# Reading a nanobody interface on a single-stranded DNA-binding protein

## The covered surface

The surface that this binder covers is mostly hydrophobic strand, bordered by a short stretch of helix and by loops that carry charge. It belongs to the single-stranded DNA-binding protein of *Negativicoccus succinicivorans*, a member of a family that shields exposed DNA strands. The binder is a nanobody, a single antibody domain that reaches its target mainly through three loops, CDR1, CDR2 and CDR3.

All structures here are computed, and every effect on binding comes from a calculated interface score, not from an experiment.

Target sequence: MNEVTLVGAIDGEIKAFQGERSTKASFRLVTSRTFNGKEFSDRHNIVLWGDKAQAAADHLTAGDVVMVKGRIGTRKYTKKDGTDAYITEITAYGIYKEVVGTNTNRDEVKVKASGLLKVNDEDIPF

Starting binder sequence: EVQLQASGGGLVQAGGSLRLSCAASGSILFEFIEAWYRQSPGKERELVAKSVLGKKDYADSVKGRFTISNDAAKNTVDLQMNSLKPEDTAVYYCNAIPLQLVGGKPPEQDVWGQGTQVTVSS

Backbone model:
């Protein structure tokens, strides 16, 4: 079992790359916790591939609060000076966010009695 | 399909407390925006409390008195109401709005529960 769920804010830009085999997107996600009245932050490297990478590049921006579902892994790579380094990444298979701008419409309950919004089972992550 | 049922309403004296509960027929943890609304006779339904990805927001009229929370074991969204006032008298409704999968279709339908009456006497 290798499953990660993270809730946090996007830190910095979302980087997108068009490779020979697939599109890649990456960004940092900051999660926070409070202990004894002090706030602590952890930074996570998020990676997406293919259509998910394009969707992230198109729809996400710095400061967005998102839920990331994916798997964690650590890989080795070679630096410019020839030495080895390691990077821990979350490979996301789903990113979820609030639909911005709809809250005002939802406060007008008489208009929304039957709502036009629905839950799509195809959009639920694995 | 998620279905919601609000419960826990009743008659209480001013200064008292009630705990409302919204039971769901499906999982609502981390995948939905959870909210409580209230409606008094002759008025529009107003937002009372909202929880989005752990961030909780409250109407100014209830800040410090009401607390929204989740119970994963019971699959409920709860509203703890303390220091109740007569102006809190209303039918209380719970609502669940699916989060949007980035790159997926937007959600098209809110999920609403039946309301529960809260009456606060002087």

Numbering runs sequentially along each chain, not by an antibody scheme.

On the target, V7, V65 and V66 form a greasy strand patch, with K69 nearby. G94, I95 and Y96 lie on another strand, which runs into a loop holding K97, E98 and V99. A55 and H59 belong to a helix, and L60 follows it.

In the starting model, binder L53 covers the valines, while V102 sits among A55, H59, L60, I95 and K97. Binder E31 forms a salt bridge with K69, K50 forms one with E98, and D110 forms one with R106. The backbones of binder Q100 and V102 hydrogen-bond to the backbones of target K97 and I95.

## L53 and the strand valines

The first mutant is L53T/P107S/E108R. L53, in CDR2, packs against target V7, V65 and V66. P107, in CDR3, rests on V99, and its neighbor E108 has no steady partner. The calculation strongly disfavors the mutant, and the model finds no reliable placement for it. Threonine is smaller and more polar than leucine, so it probably covers the valines less well, but the three substitutions cannot be separated. The starting design remains the best so far.

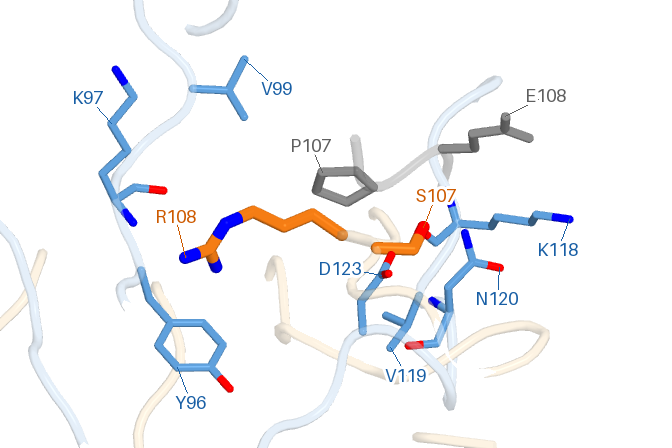
P107S and E108R (orange) laid over the earlier pose, with the old side chains in gray and target residues including Y96, K97, V99 and K118 in blue. Here and below, any dashes link polar atoms that lie close in one sampled model; the text goes by what most predictions agree on, which may be fewer bonds.

L53N/L99V returns to the same leucine and adds a CDR3 position, L99, which packs on target Y96 and K97. This mutant too is strongly disfavored, again without a dependable pose. Asparagine's polar side chain is likely a poor match for the valine patch, though the shortening of L99 to valine may also contribute. Nothing is carried forward.

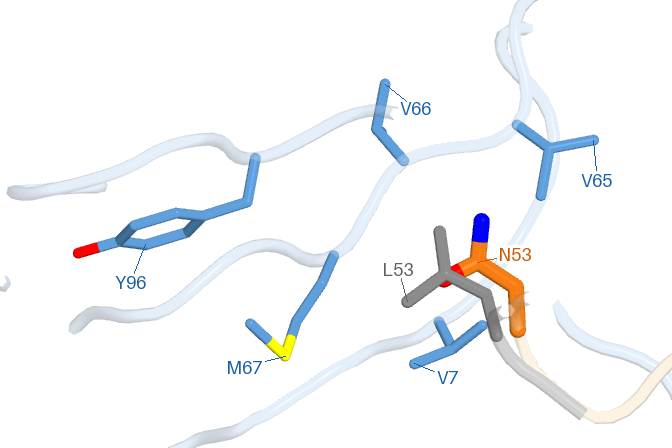
L53N laid over the earlier pose, near target V7, V65, V66, M67 and Y96.

## The two ends of CDR3

I97L/Q109L changes both ends of CDR3. I97 packs on target R106, whereas Q109 makes no steady contact. The calculation favors this pair, which becomes the best design so far. The pose shifts: L97 now rests on target T102, and L109 still lacks a steady partner. These contacts do not explain the gain.

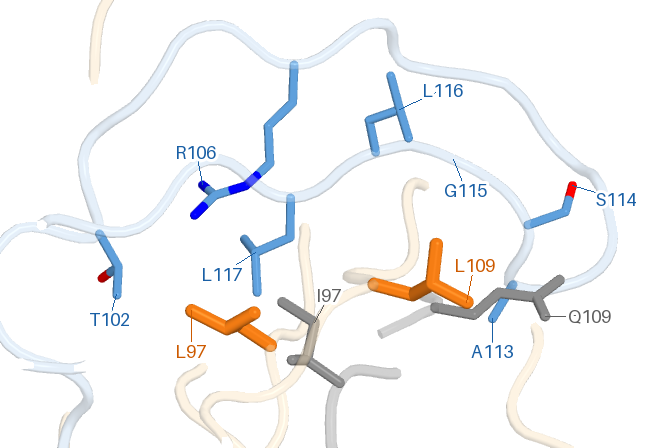
I97L and Q109L, with target residues including T102, R106, L116 and L117.

G104R/L109I builds on that design, in which neither G104 nor L109 holds the target steadily. The mutant is disfavored, and the best design so far stands. In its shifted pose, R104 just reaches E122, while I109 packs on L117 and K118. More contact has not brought a better prediction, and the contacts alone do not say why.

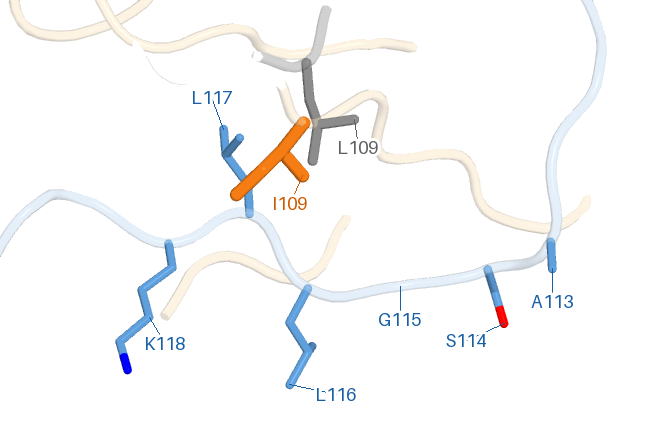
L109I, with target residues including G115, L116, L117 and K118.

## G103 beside the helix

In L53I/G103L/L109S, the leucine over the valine patch changes again, together with L109 and with G103, which lightly touches target A55 and H59. The result is strongly disfavored, with no trustworthy pose. Isoleucine is as hydrophobic as leucine, so lost greasiness at position 53 is not an obvious cause. A bulky leucine in place of glycine may crowd the helix, but this mutant cannot prove it. The best design so far is unchanged.

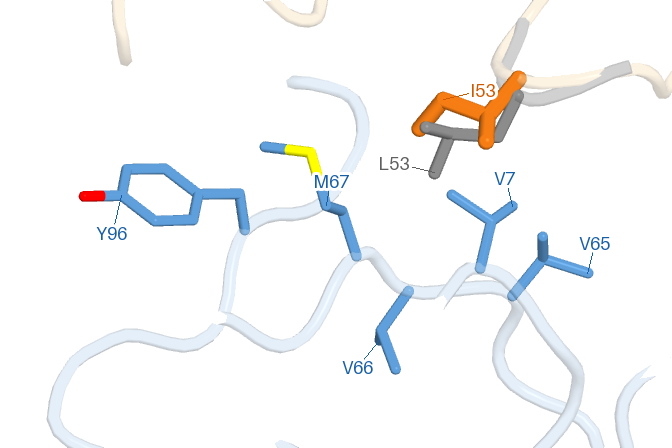
L53I laid over the earlier pose, near target V7, V65, V66, M67 and Y96.

G103S/L109M tries a much smaller side chain beside A55 and H59, along with a flexible methionine at the unanchored position 109. The calculation strongly disfavors it as well, and the model cannot place it with confidence. Even serine adds bulk that glycine lacks, so tight space near the helix remains a plausible reason. L109M could equally be at fault, and both substitutions are dropped.

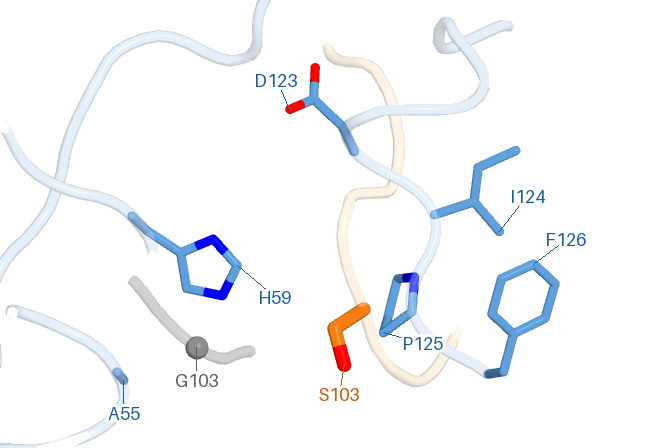
G103S laid over the earlier pose, near target A55, H59, D123 and I124.

## The flanks of CDR3

L97K/K105R puts a positive charge where L97 packs on target T102, and exchanges one positive side chain for another at K105, which has no steady contact. The calculation neither favors nor disfavors the pair, and the best design so far is kept. The pose moves, and neither new side chain finds a lasting partner. The contact with T102 therefore probably contributes little.

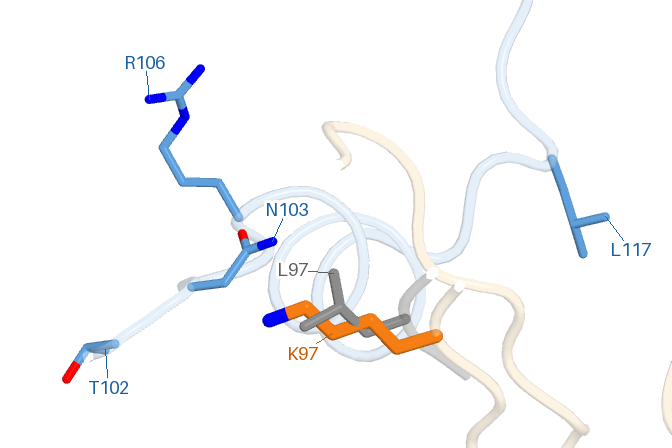
L97K, with target T102, N103, R106 and L117.

P98D/K105P/P107R alters two prolines near target V99: P98 touches it lightly and P107 packs on it. K105 again starts without a steady contact. The mutant is strongly disfavored and has no settled pose. Charged side chains are likely a poor exchange for prolines beside a hydrophobic valine, although K105P may share the blame. The best design so far does not change.

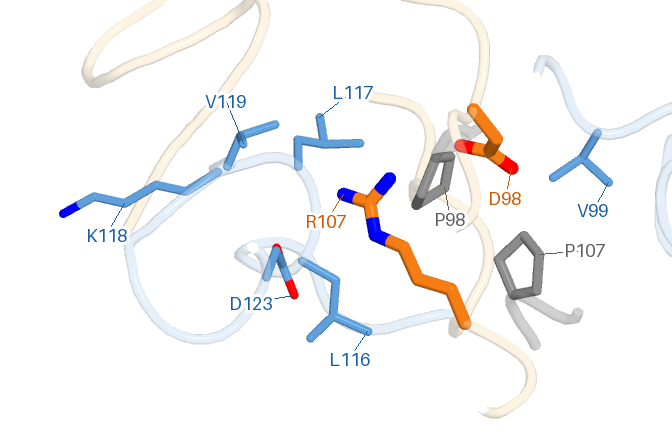
P98D and P107R, with target residues including V99, L116, L117 and K118.

## The center of CDR3

F30V/L101F/V102S reaches into the middle of the interface. F30, in CDR1, grazes target M67, and L101 packs on G94 and Y96. V102 packs on A55, H59, L60, I95 and K97, and its backbone pairs with that of I95. The calculation strongly disfavors the mutant, whose pose is not resolved. Serine is smaller and more polar than valine, so it probably fills this largely hydrophobic site poorly. The other two substitutions remain possible causes, and none is retained.

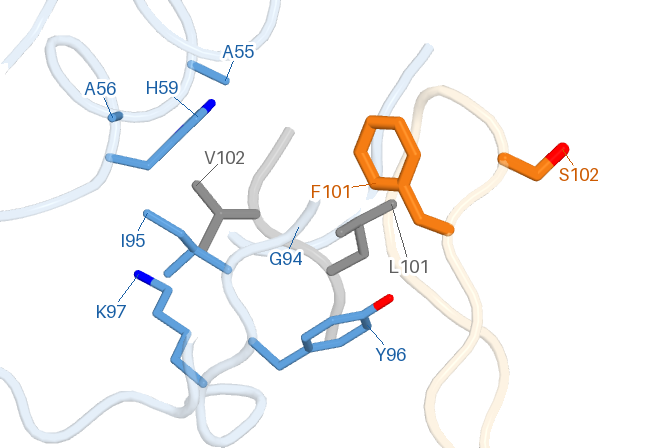
L101F and V102S laid over the earlier pose, near target A55, H59, G94, I95 and Y96.

L99R/G103N pairs two positions already met. L99 now packs on target M67 as well as Y96 and K97, and G103 still brushes A55 and H59. This combination is strongly disfavored, with no confident placement. Arginine swaps a hydrophobic side chain for a charged one beside M67 and Y96, a likely cost, while asparagine adds bulk near the helix. Their shares cannot be told apart, and the best design so far holds.

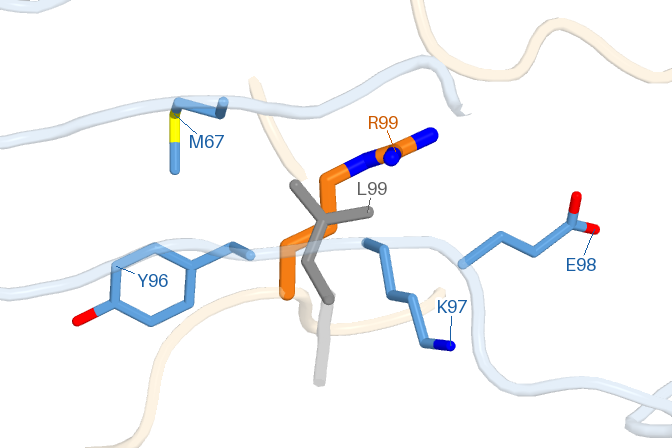
L99R laid over the earlier pose, near target M67, Y96, K97 and E98.

I33T/L101N makes two hydrophobic positions polar. I33, in CDR1, packs on target E98, and L101 packs on G94 and Y96. The calculation favors the mutant, and both substitutions enter the best design so far. Yet the shifted pose shows less contact: T33 only skims E98, N101 keeps Y96 but not G94, and Q100 no longer packs on V99. The contacts leave the improvement unexplained.

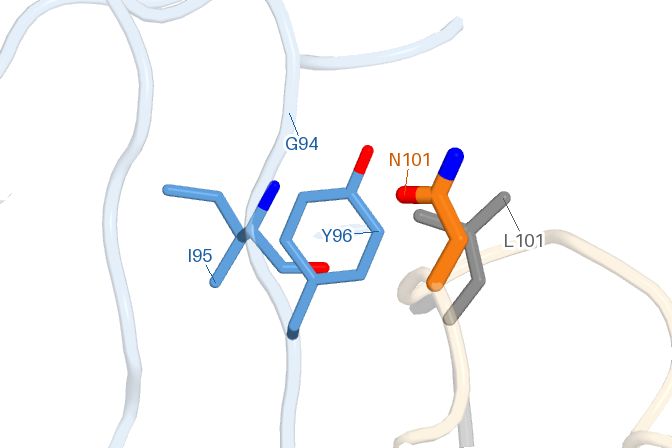
L101N, with target G94, I95 and Y96.

V102T/L109Y sets threonine among A55, H59, L60, I95 and K97, and gives the contact-poor position 109 an aromatic ring. The mutant is strongly disfavored, and its pose is uncertain. Threonine is close to valine in size but more polar, so polarity may be the problem at 102. The tyrosine cannot yet be excluded, and neither substitution is kept.

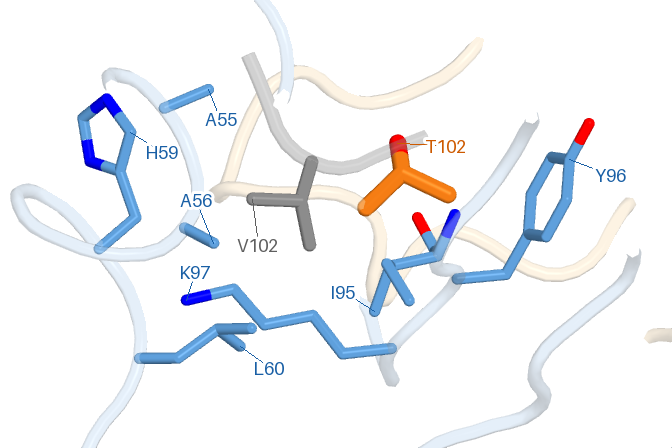
V102T laid over the earlier pose, near target A55, H59, L60, I95 and K97.

## CDR2 and the charged loop

K55R/Q100L/L109Y starts from K55, in CDR2, which barely meets target E98; Q100, whose backbone bonds to that of target K97; and L109, still without a steady contact. The calculation favors the trio, which becomes the best design so far. R55 now forms a salt bridge with E98, a match of opposite charges that may help. L100 keeps the backbone bond, Y109 lightly touches target V109 and V119, and L53 gains contact with K97 as the pose shifts. Credit cannot be divided, but tyrosine at 109 is evidently acceptable in this setting.

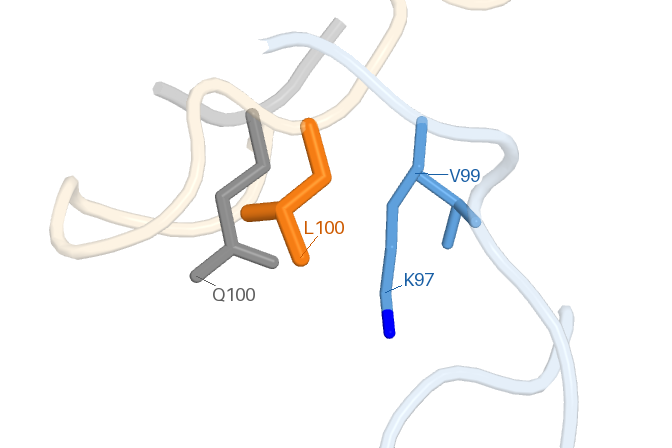
Q100L, with target K97 and V99.

## CDR1 and its CDR3 neighbors

F30M/L99D combines F30, now packed on target V7, with L99, which packs on Y96 and K97. The mutant is strongly disfavored and lacks a reliable pose. Aspartate's negative charge might suit K97, but it removes a hydrophobic side chain beside Y96, which is probably costly. F30M may also matter, and the best design so far is retained.

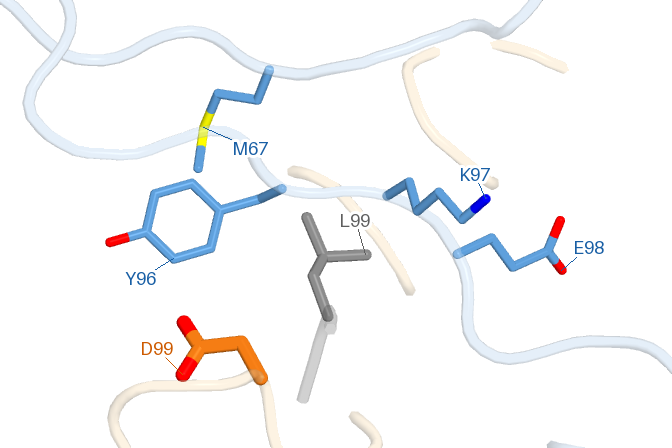
L99D laid over the earlier pose, near target M67, Y96, K97 and E98.

E31F/V102T/E108A removes the acid that pairs with target K69, places threonine at 102 again, and trims E108, which lightly touches target V109. V102 still has its full set of neighbors and its backbone bond to I95. The outcome is strongly disfavored, with no dependable pose. Polarity at 102 is again a reasonable suspect, not an isolated cause. All three substitutions are set aside.

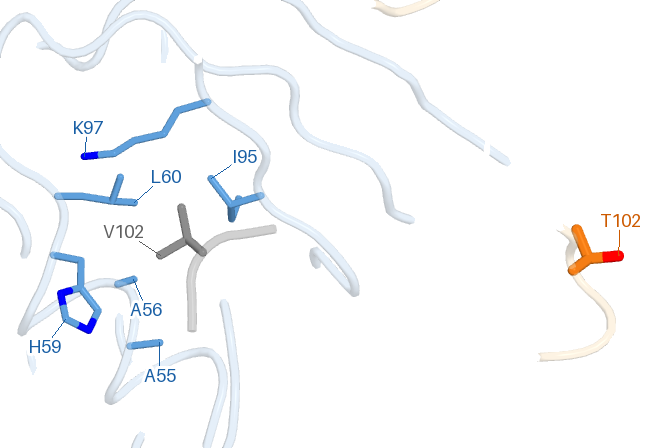
V102T laid over the earlier pose, near target A55, H59, L60, I95 and K97.

Y109L/V111W gives up the tyrosine that skims target V109 and V119, and enlarges V111, which has no steady contact. The calculation strongly disfavors this mutant. Its pose shifts, and neither L109 nor W111 gains a steady partner. Losing such light contacts hardly accounts for so large an effect, so the reason stays open. The best design so far keeps Y109 and V111.

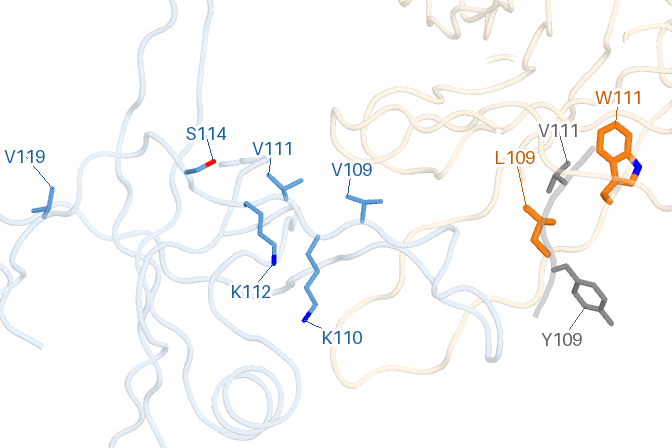
Y109L and V111W, with target residues including V109, K110, K112 and V119.

F30M/E31F/E34M reworks CDR1. F30 packs on target V7, E31 holds its salt bridge with K69, and E34 makes no steady contact. The mutant is favored and becomes the best design so far. M30 now packs on M67, and F31 packs on M67, K69 and Y96. The new aromatic and hydrophobic contacts plausibly outweigh the lost salt bridge. M34 still has no steady contact, while L100 gains packing on K97 in the shifted pose.

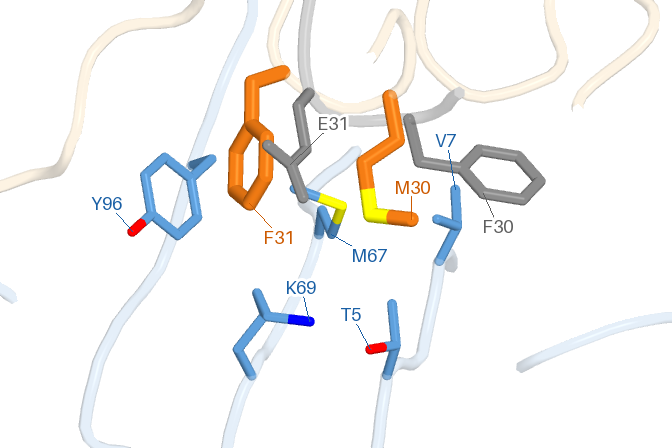
F30M and E31F, with target T5, V7, M67, K69 and Y96.

D57S/V102T/E108A joins D57, which has no steady contact, to V102 in its unchanged surroundings and E108, now lightly touching target K110. It is strongly disfavored, without a confident pose. Threonine's polarity at 102 could again be responsible, but E108A and D57S are not cleared. The best design so far is unchanged.

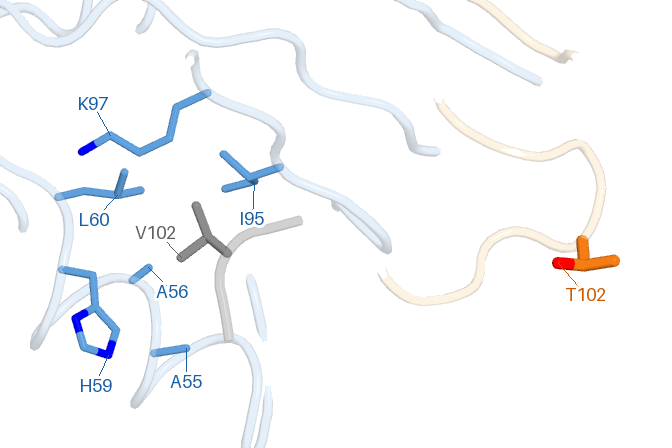
V102T laid over the earlier pose, near target A55, H59, L60, I95 and K97.

## The finished interface

The overall best is therefore the design completed by F30M/E31F/E34M, which also carries I33T, K55R, I97L, Q100L, L101N and Q109Y. The calculation strongly favors it over the starting design.

Final binder sequence: EVQLQASGGGLVQAGGSLRLSCAASGSILMFFTMAWYRQSPGKERELVAKSVLGRKDYADSVKGRFTISNDAAKNTVDLQMNSLKPEDTAVYYCNALPLLNVGGKPPEYDVWGQGTQVTVSS

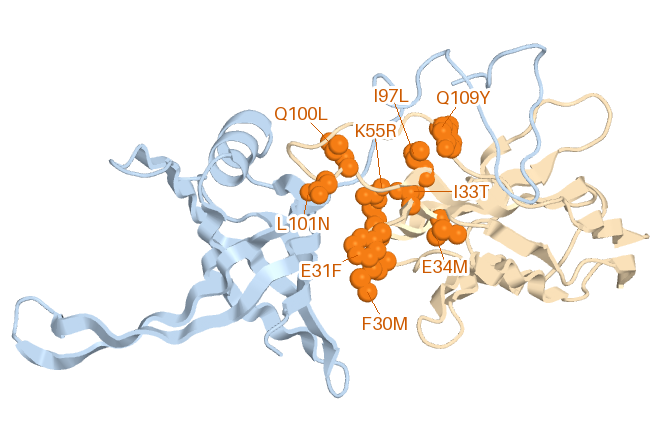
The whole final complex, target pale blue and binder pale orange, with side chains that differ from the start shown as orange spheres.

## What this target wants from a binder

The predictions favor a hydrophobic core with charge pairing at its edge. L53 belongs over V7, V65 and V66: threonine, asparagine and isoleucine there all appear in strongly disfavored mutants, though never alone. V102 is the matching anchor among A55, H59, L60, I95 and K97. Serine and threonine fail there in every combination tried, which makes a polar side chain a poor bet.

Leucine at 99 suits Y96 and K97 better than the valine, arginine or aspartate mutants suggest, and G103 is best left without a side chain near A55 and H59. P107 is worth keeping against V99. Each of these lessons comes from combined substitutions, so each remains provisional.

Around that core, basic residues at 50 and 55 answer the acidic E98, and F31 offers an aromatic surface to M67, K69 and Y96. Position 101 accepts asparagine beside Y96, so not every contact there must be greasy. Position 109 depends on its setting: tyrosine occurs in both favored and disfavored mutants. Above all, the predictions advise against polar or charged replacements at the buried-type contacts of 53, 99 and 102, and against assuming that an added contact means better binding.